Scientist: The target is a DUF2853 family protein.

Its sequence: MGKRDDLIAHYAEDLRNKCGIEPDMDLLTKVTIGCGPAIYDADASTVAGSQEHELETVKNNFLVKKLGLSDGPELMDAINSVIETYGKSERNKYRAVVYYMLTKHFGKESVYG

The starting antibody Fv: VH: QVQLQESGPGLVKPSETLSLTCTVSGFQISRNYRHWVRQAPGKGLEWLGVISFIGITDYNTPFTSRLTISVDTSKNQFSLKLSSVTAADTAVYYCARQRELAFDHWGQGTLVTVSS VL: EIVLTQSPDFQSVTPKEKVTITCRASQSDIDDLHWYQQKPDQSPKLLIKHASTRESGIPSRFSGSGSGTDFTLTINSLEAEDAATYYCQQSDDSSDTFGQGTKLEIK

All structures and effects on binding discussed here are computed predictions, not measurements.

Numbering each chain sequentially, the first step changes heavy-chain phenylalanine 53 to tyrosine and leucine 101 to glycine. What happens?

Colleague: Predicted affinity decreases sharply. In the starting design, Phe53 in CDR-H2 rests against target Leu7, Tyr40, Asp41 and Ala42, while Leu101 in CDR-H3 meets target Lys3 and Tyr40. Glycine removes that leucine's nonpolar surface, a plausible cost, but the variant cannot be placed reliably, so its contacts are unknown.

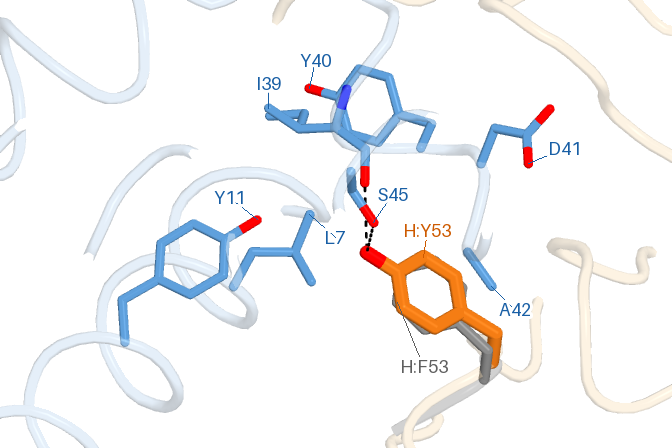
Heavy-chain phenylalanine 53 (gray, old) to tyrosine (orange, new), with target residues including Leu7, Tyr40 and Ser45 in blue. Each close-up shows one of several predicted models, with close polar atoms joined by dashes; a bond that most other predictions lack is treated as absent in the text.

Scientist: What about heavy-chain arginine 31 to leucine, with light-chain aspartate 93 to serine?

Colleague: That is a much poorer predicted binder, with no dependable binding geometry. Arg31 in CDR-H1 forms a salt bridge with target Asp43 and a hydrogen bond to target Asn92, and a leucine side chain can do neither. Asp93 in CDR-L3 touches target Gly2 and Lys3, so either mutation could contribute.

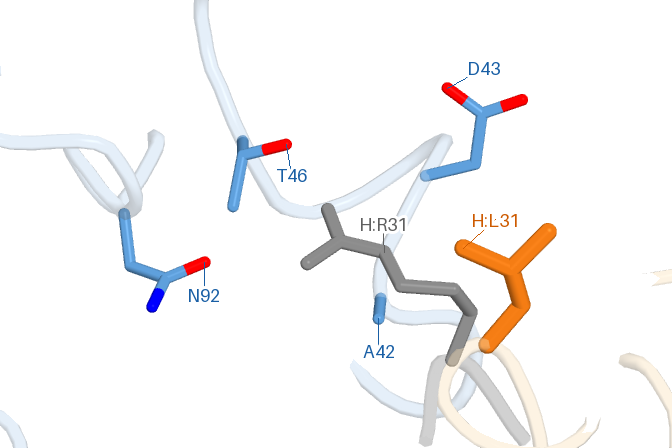
Heavy-chain arginine 31 to leucine, beside target Ala42, Asp43 and Asn92.

Scientist: Next come heavy-chain tyrosine 33 to glutamine and light-chain serine 95 to proline.

Colleague: By the model, this variant is far less likely to bind, and its placement is uncertain. Tyr33 in CDR-H1 lies against target Lys3 and Tyr40, where glutamine may be a poor substitute for a broad ring. Ser95 only grazes target Lys3, although proline could reshape CDR-L3.

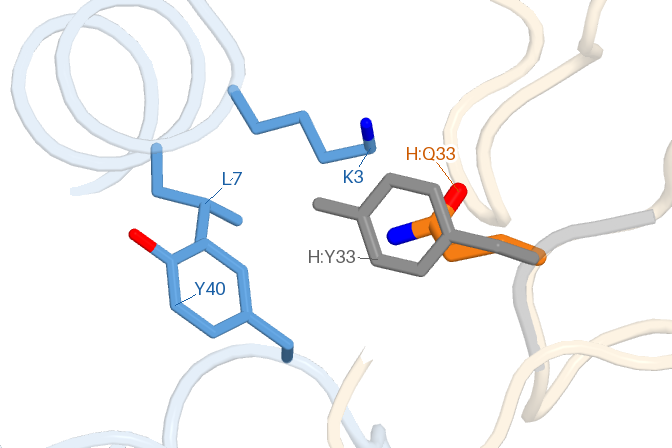
Heavy-chain tyrosine 33 to glutamine, overlaid on the earlier pose near target Lys3, Leu7 and Tyr40.

Scientist: And heavy-chain phenylalanine 53 to leucine, plus leucine 101 to asparagine?

Colleague: There is a large decrease in predicted affinity. Both original side chains touch target Tyr40, so shrinking one and making the other polar may weaken the packing around it. No trustworthy complex emerges to confirm this.

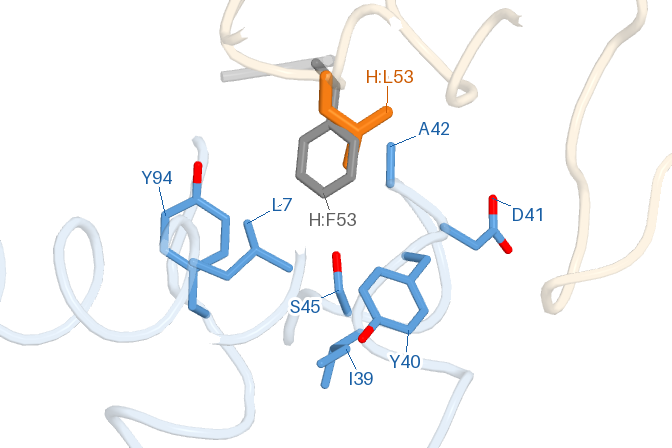
Heavy-chain phenylalanine 53 to leucine, with target Leu7, Tyr40, Asp41 and Ala42.

Scientist: How do heavy-chain arginine 31 to aspartate and glutamine 98 to tryptophan fare?

Colleague: They give a poorer predicted binder whose orientation is unresolved. Aspartate would put a negative charge near target Asp43, the arginine's former partner. Gln98 in CDR-H3 hardly reaches target Lys3, and the effect of a bulky tryptophan there cannot be separated out.

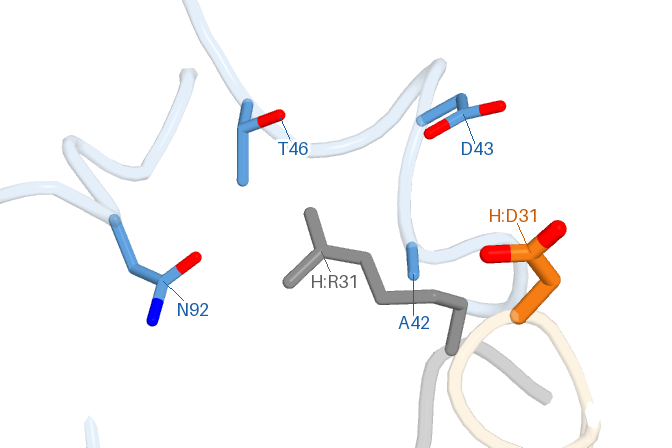
Heavy-chain arginine 31 to aspartate, near target Ala42, Asp43 and Asn92.

Scientist: Suppose the mutations are heavy-chain tyrosine 33 to phenylalanine and phenylalanine 53 to tyrosine.

Colleague: Predicted affinity is about unchanged. Phe33 keeps target Lys3 and Tyr40 and adds Leu7. Tyr53 retains the old ring's contacts and gains hydrogen bonds to target Ser45 and the Ile39 backbone. These additions bring no clear benefit here, so the starting design remains the current lead.

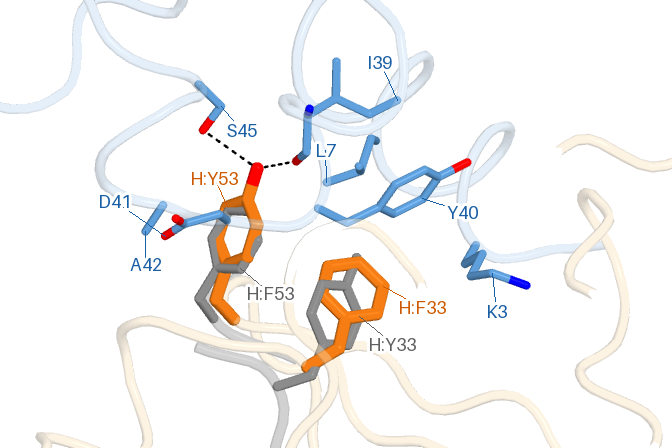
Heavy-chain tyrosine 33 to phenylalanine and phenylalanine 53 to tyrosine, with target Lys3, Ile39, Tyr40 and Ser45.

Scientist: What of heavy-chain aspartate 58 to tyrosine, with light-chain aspartate 32 to tyrosine?

Colleague: Predicted affinity increases greatly, and this becomes the current lead. Asp58 in CDR-H2 merely brushes target Met1, whereas Tyr58 lies against target Lys3 and hydrogen-bonds to Asp6. In CDR-L1, Asp32 has no consistent partner, but Tyr32 meets target Pro37, as light-chain His50 now does. Light-chain Asp93 loses its backbone hydrogen bond with target Lys3.

Aromatic rings suit both proline and the hydrocarbon stem of lysine, which may explain the gain, though neither mutation can be credited alone.

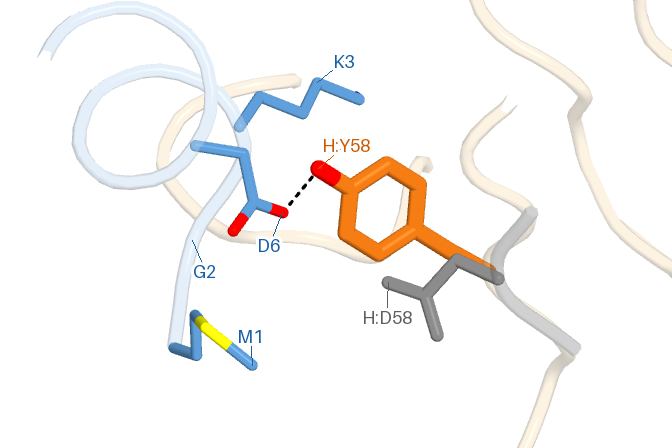
Heavy-chain aspartate 58 to tyrosine, beside target Met1, Gly2, Lys3 and Asp6.

Scientist: From that lead, what follows from heavy-chain phenylalanine 27 to aspartate and tyrosine 33 to threonine?

Colleague: Binding becomes much less likely, by the model, with no convincing arrangement of the complex. Threonine probably cannot cover target Lys3 and Tyr40 as Tyr33 does. Phe27 has no lasting target contact, but may support CDR-H1 from within.

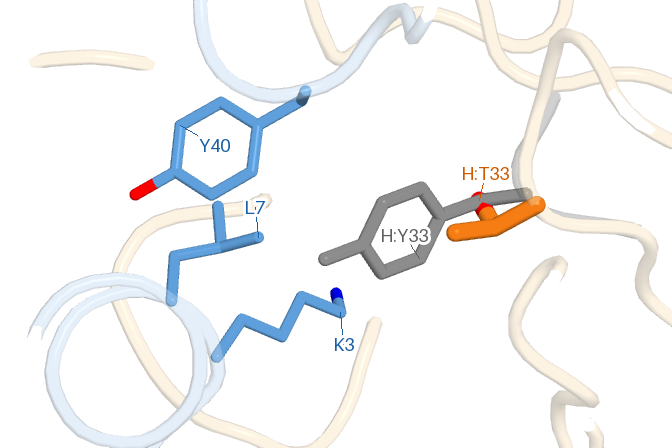
Heavy-chain tyrosine 33 to threonine, overlaid on the earlier pose near target Lys3, Leu7 and Tyr40.

Scientist: Then take heavy-chain leucine 101 to phenylalanine and light-chain tyrosine 32 to leucine.

Colleague: Predicted affinity decreases steeply. In the current lead, Leu101 touches target Tyr40 and Tyr32 touches target Pro37. Phenylalanine might crowd the first site, and leucine lacks a flat face for the second, but the new contacts are too uncertain to tell.

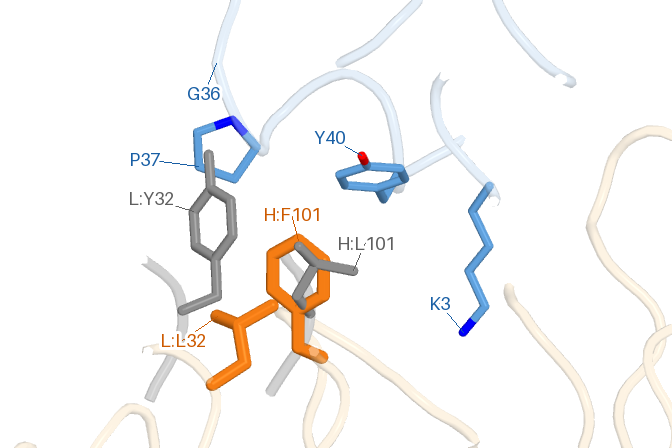
Heavy-chain leucine 101 to phenylalanine and light-chain tyrosine 32 to leucine, around target Pro37 and Tyr40.

Scientist: What about heavy-chain phenylalanine 27 to histidine and phenylalanine 53 to tryptophan?

Colleague: The result is a far poorer predicted binder that lacks a reliable fit. Tryptophan may be too large for the space Phe53 occupies between target Leu7 and residues 40 to 42. Histidine at heavy-chain position 27 could also act indirectly.

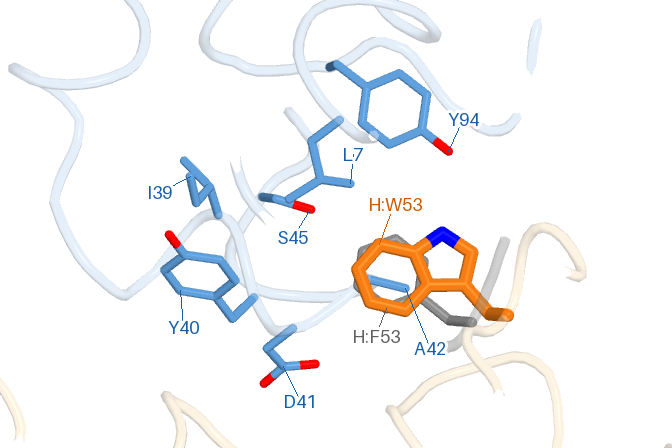
Heavy-chain phenylalanine 53 to tryptophan, with target Leu7, Tyr40, Asp41 and Ala42.

Scientist: And heavy-chain arginine 31 to phenylalanine, with tyrosine 33 to valine?

Colleague: The model makes this much less likely to bind and leaves its position in doubt. The pair removes both the charge facing target Asp43 and the ring against target Lys3 and Tyr40. Either loss could matter.

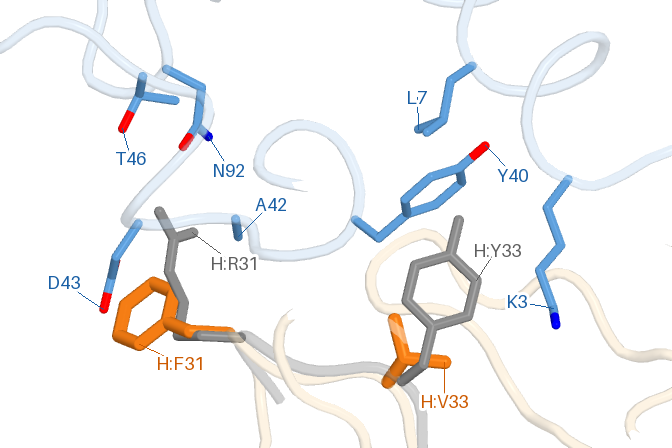
Heavy-chain arginine 31 to phenylalanine and tyrosine 33 to valine, overlaid on the earlier pose near target Lys3, Tyr40 and Asp43.

Scientist: This step changes heavy-chain glutamine 98 to aspartate and arginine 99 to lysine.

Colleague: Predicted affinity holds roughly level, so neither is kept. In the current lead, both CDR-H3 residues only skim the target. Asp98 makes no steady contact, while Lys99 forms a salt bridge with target Asp41, as Arg99 does in the starting design. Either positive residue seems acceptable.

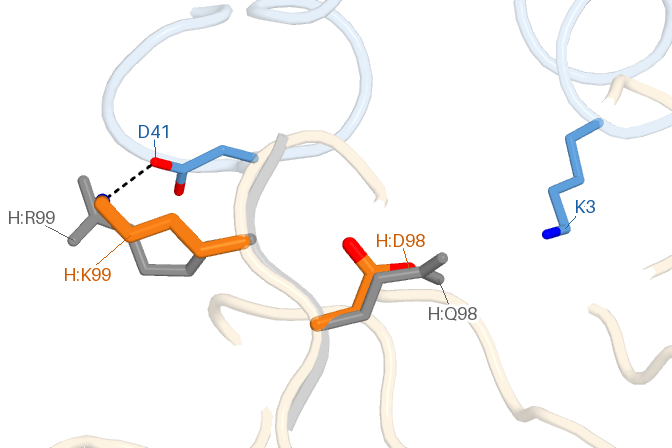
Heavy-chain glutamine 98 to aspartate and arginine 99 to lysine, beside target Lys3 and Asp41.

Scientist: How about heavy-chain isoleucine 54 to tyrosine and leucine 101 to glutamine?

Colleague: A large decrease in predicted affinity follows. Ile54 in CDR-H2 sits against target His10, and Leu101 against target Tyr40. Extra bulk at one or polarity at the other may be responsible, though the variant's structure is too doubtful to show which.

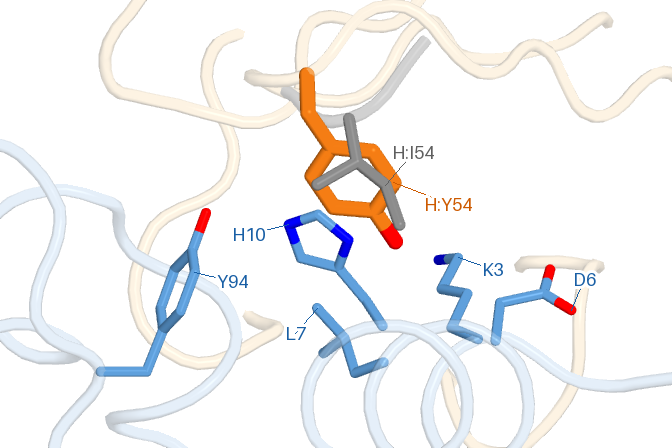
Heavy-chain isoleucine 54 to tyrosine, near target Asp6, Leu7 and His10.

Scientist: What do heavy-chain tyrosine 33 to glutamine and isoleucine 56 to arginine do?

Colleague: They make a poorer predicted binder. Arg56 in CDR-H2 keeps the isoleucine's contact with target Asp6 and adds a salt bridge to it. Gln33 still touches target Tyr40 but loses Lys3, and neighbouring contacts shift. The new charge pair apparently does not make up for the missing ring.

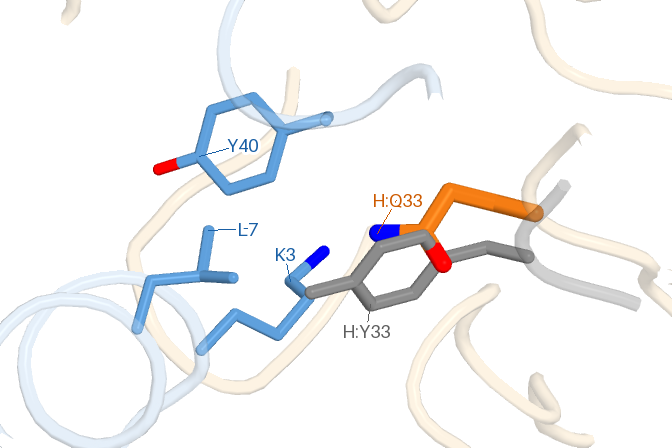
Heavy-chain tyrosine 33 to glutamine, with target Lys3, Leu7 and Tyr40.

Scientist: Now consider heavy-chain phenylalanine 53 to leucine, with light-chain aspartate 96 to serine.

Colleague: This is far less likely to bind, by the model, and cannot be positioned with confidence. Serine gives up the charge that pairs Asp96 in CDR-L3 with target Lys3, while leucine removes the ring beside target Leu7 and Tyr40. Both variants carrying heavy-chain Leu53 fare badly, but each has a second mutation.

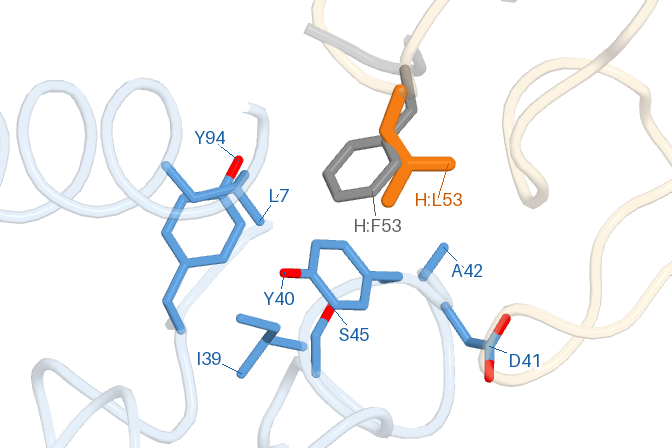
Heavy-chain phenylalanine 53 to leucine, beside target Leu7, Tyr40, Asp41 and Ala42.

Scientist: What happens with heavy-chain tyrosine 33 to phenylalanine and phenylalanine 53 to tyrosine on the current lead?

Colleague: Predicted affinity increases, and both are carried forward. Phe33 preserves the packing against target Lys3 and Tyr40, suggesting the hydroxyl there is dispensable. Tyr53 keeps its predecessor's contacts and again hydrogen-bonds to target Ser45 and the Ile39 backbone, while heavy-chain Ile54 regains target Leu7. The same pair is neutral on the starting design, so its value seems to depend on the background, for reasons the contacts do not settle.

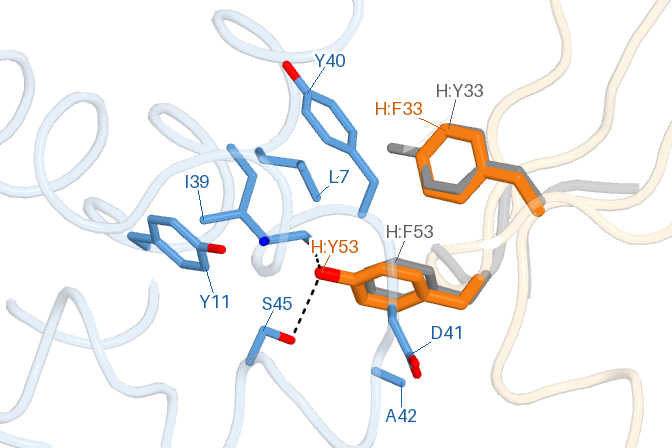
Heavy-chain tyrosine 33 to phenylalanine and phenylalanine 53 to tyrosine, with target Leu7, Ile39, Tyr40 and Ser45.

Scientist: And heavy-chain asparagine 32 to glutamate, plus leucine 101 to glutamine?

Colleague: That yields a much poorer predicted binder. Asn32 in CDR-H1 lightly touches target Asp41, and glutamate brings a like charge close to it, probably causing repulsion. Gln101 still meets target Tyr40, but with a more polar side chain. Light-chain Asp93 gains hydrogen bonds to the target backbone without rescuing the variant.

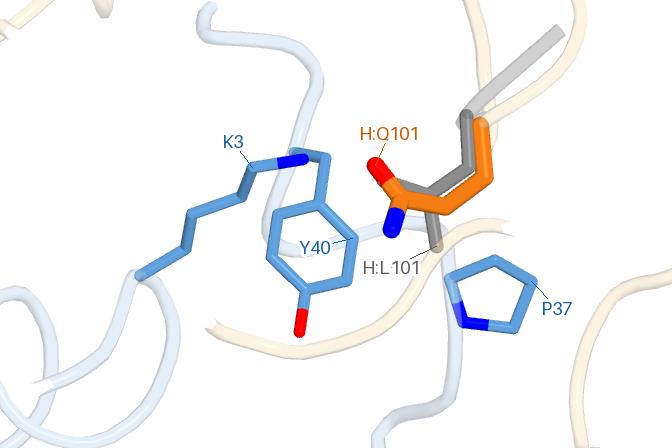
Heavy-chain leucine 101 to glutamine, near target Lys3, Pro37 and Tyr40.

Scientist: What about light-chain aspartate 31 to asparagine and arginine 54 to leucine?

Colleague: Predicted affinity stays much the same, and the current lead stands. These positions, in CDR-L1 and CDR-L2, have no persistent contact with the target before or after mutation.

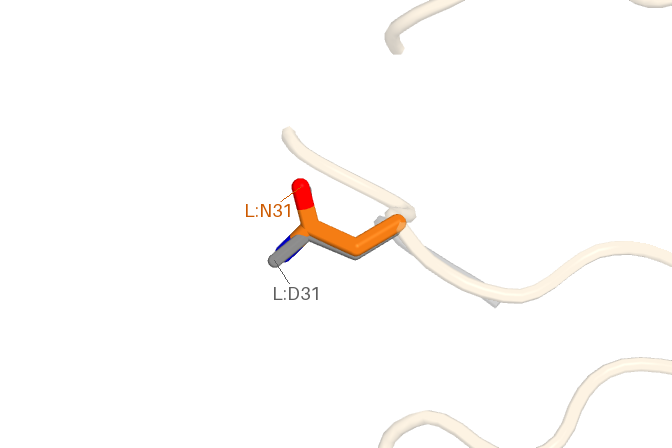
Light-chain aspartate 31 to asparagine, with no target residue close enough to draw.

Scientist: Which design comes out best overall?

Colleague: The one carrying heavy-chain Phe33, Tyr53 and Tyr58 with light-chain Tyr32. It is a far better predicted binder than the start, although confidence in its modelled interface is only moderate.

Its sequence: VH: QVQLQESGPGLVKPSETLSLTCTVSGFQISRNFRHWVRQAPGKGLEWLGVISYIGITYYNTPFTSRLTISVDTSKNQFSLKLSSVTAADTAVYYCARQRELAFDHWGQGTLVTVSS VL: EIVLTQSPDFQSVTPKEKVTITCRASQSDIDYLHWYQQKPDQSPKLLIKHASTRESGIPSRFSGSGSGTDFTLTINSLEAEDAATYYCQQSDDSSDTFGQGTKLEIK

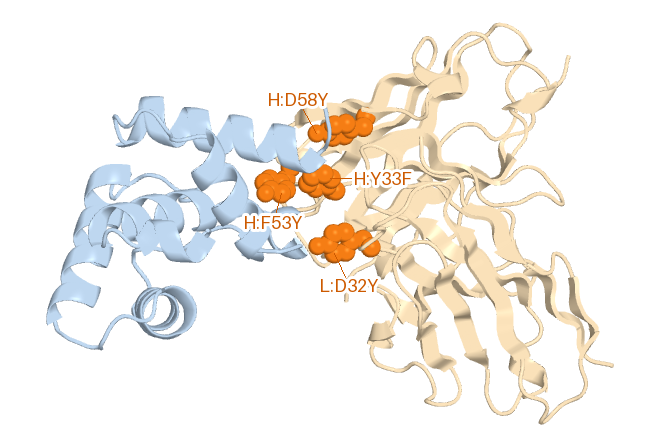
The whole final complex, with the target pale blue, the binder pale orange and side chains that differ from the start as orange spheres.

Scientist: So what does this target want from a binder?

Colleague: The predictions favor aromatic packing flanked by complementary charges. On the heavy chain, that means a ring at 33 against target Lys3 and Tyr40, tyrosine at 53 reaching target Ile39 and Ser45, and tyrosine at 58 beside target Lys3 and Asp6. Light-chain Tyr32 covers target Pro37. The mutations come in pairs, so individual contributions remain inferences.

The favored design also keeps aliphatic side chains at heavy-chain 54, 56 and 101, facing target Leu7 and His10, Asp6, and Tyr40 respectively. Heavy-chain Arg31 and Arg99 pair with target Asp43 and Asp41, and light-chain Asp96 with target Lys3.

On the heavy chain, the predictions argue against losing the ring at 33, using leucine or tryptophan at 53, replacing Arg31 or Leu101, or placing acids at 31 or 32, where they would face the target's own Asp43 and Asp41.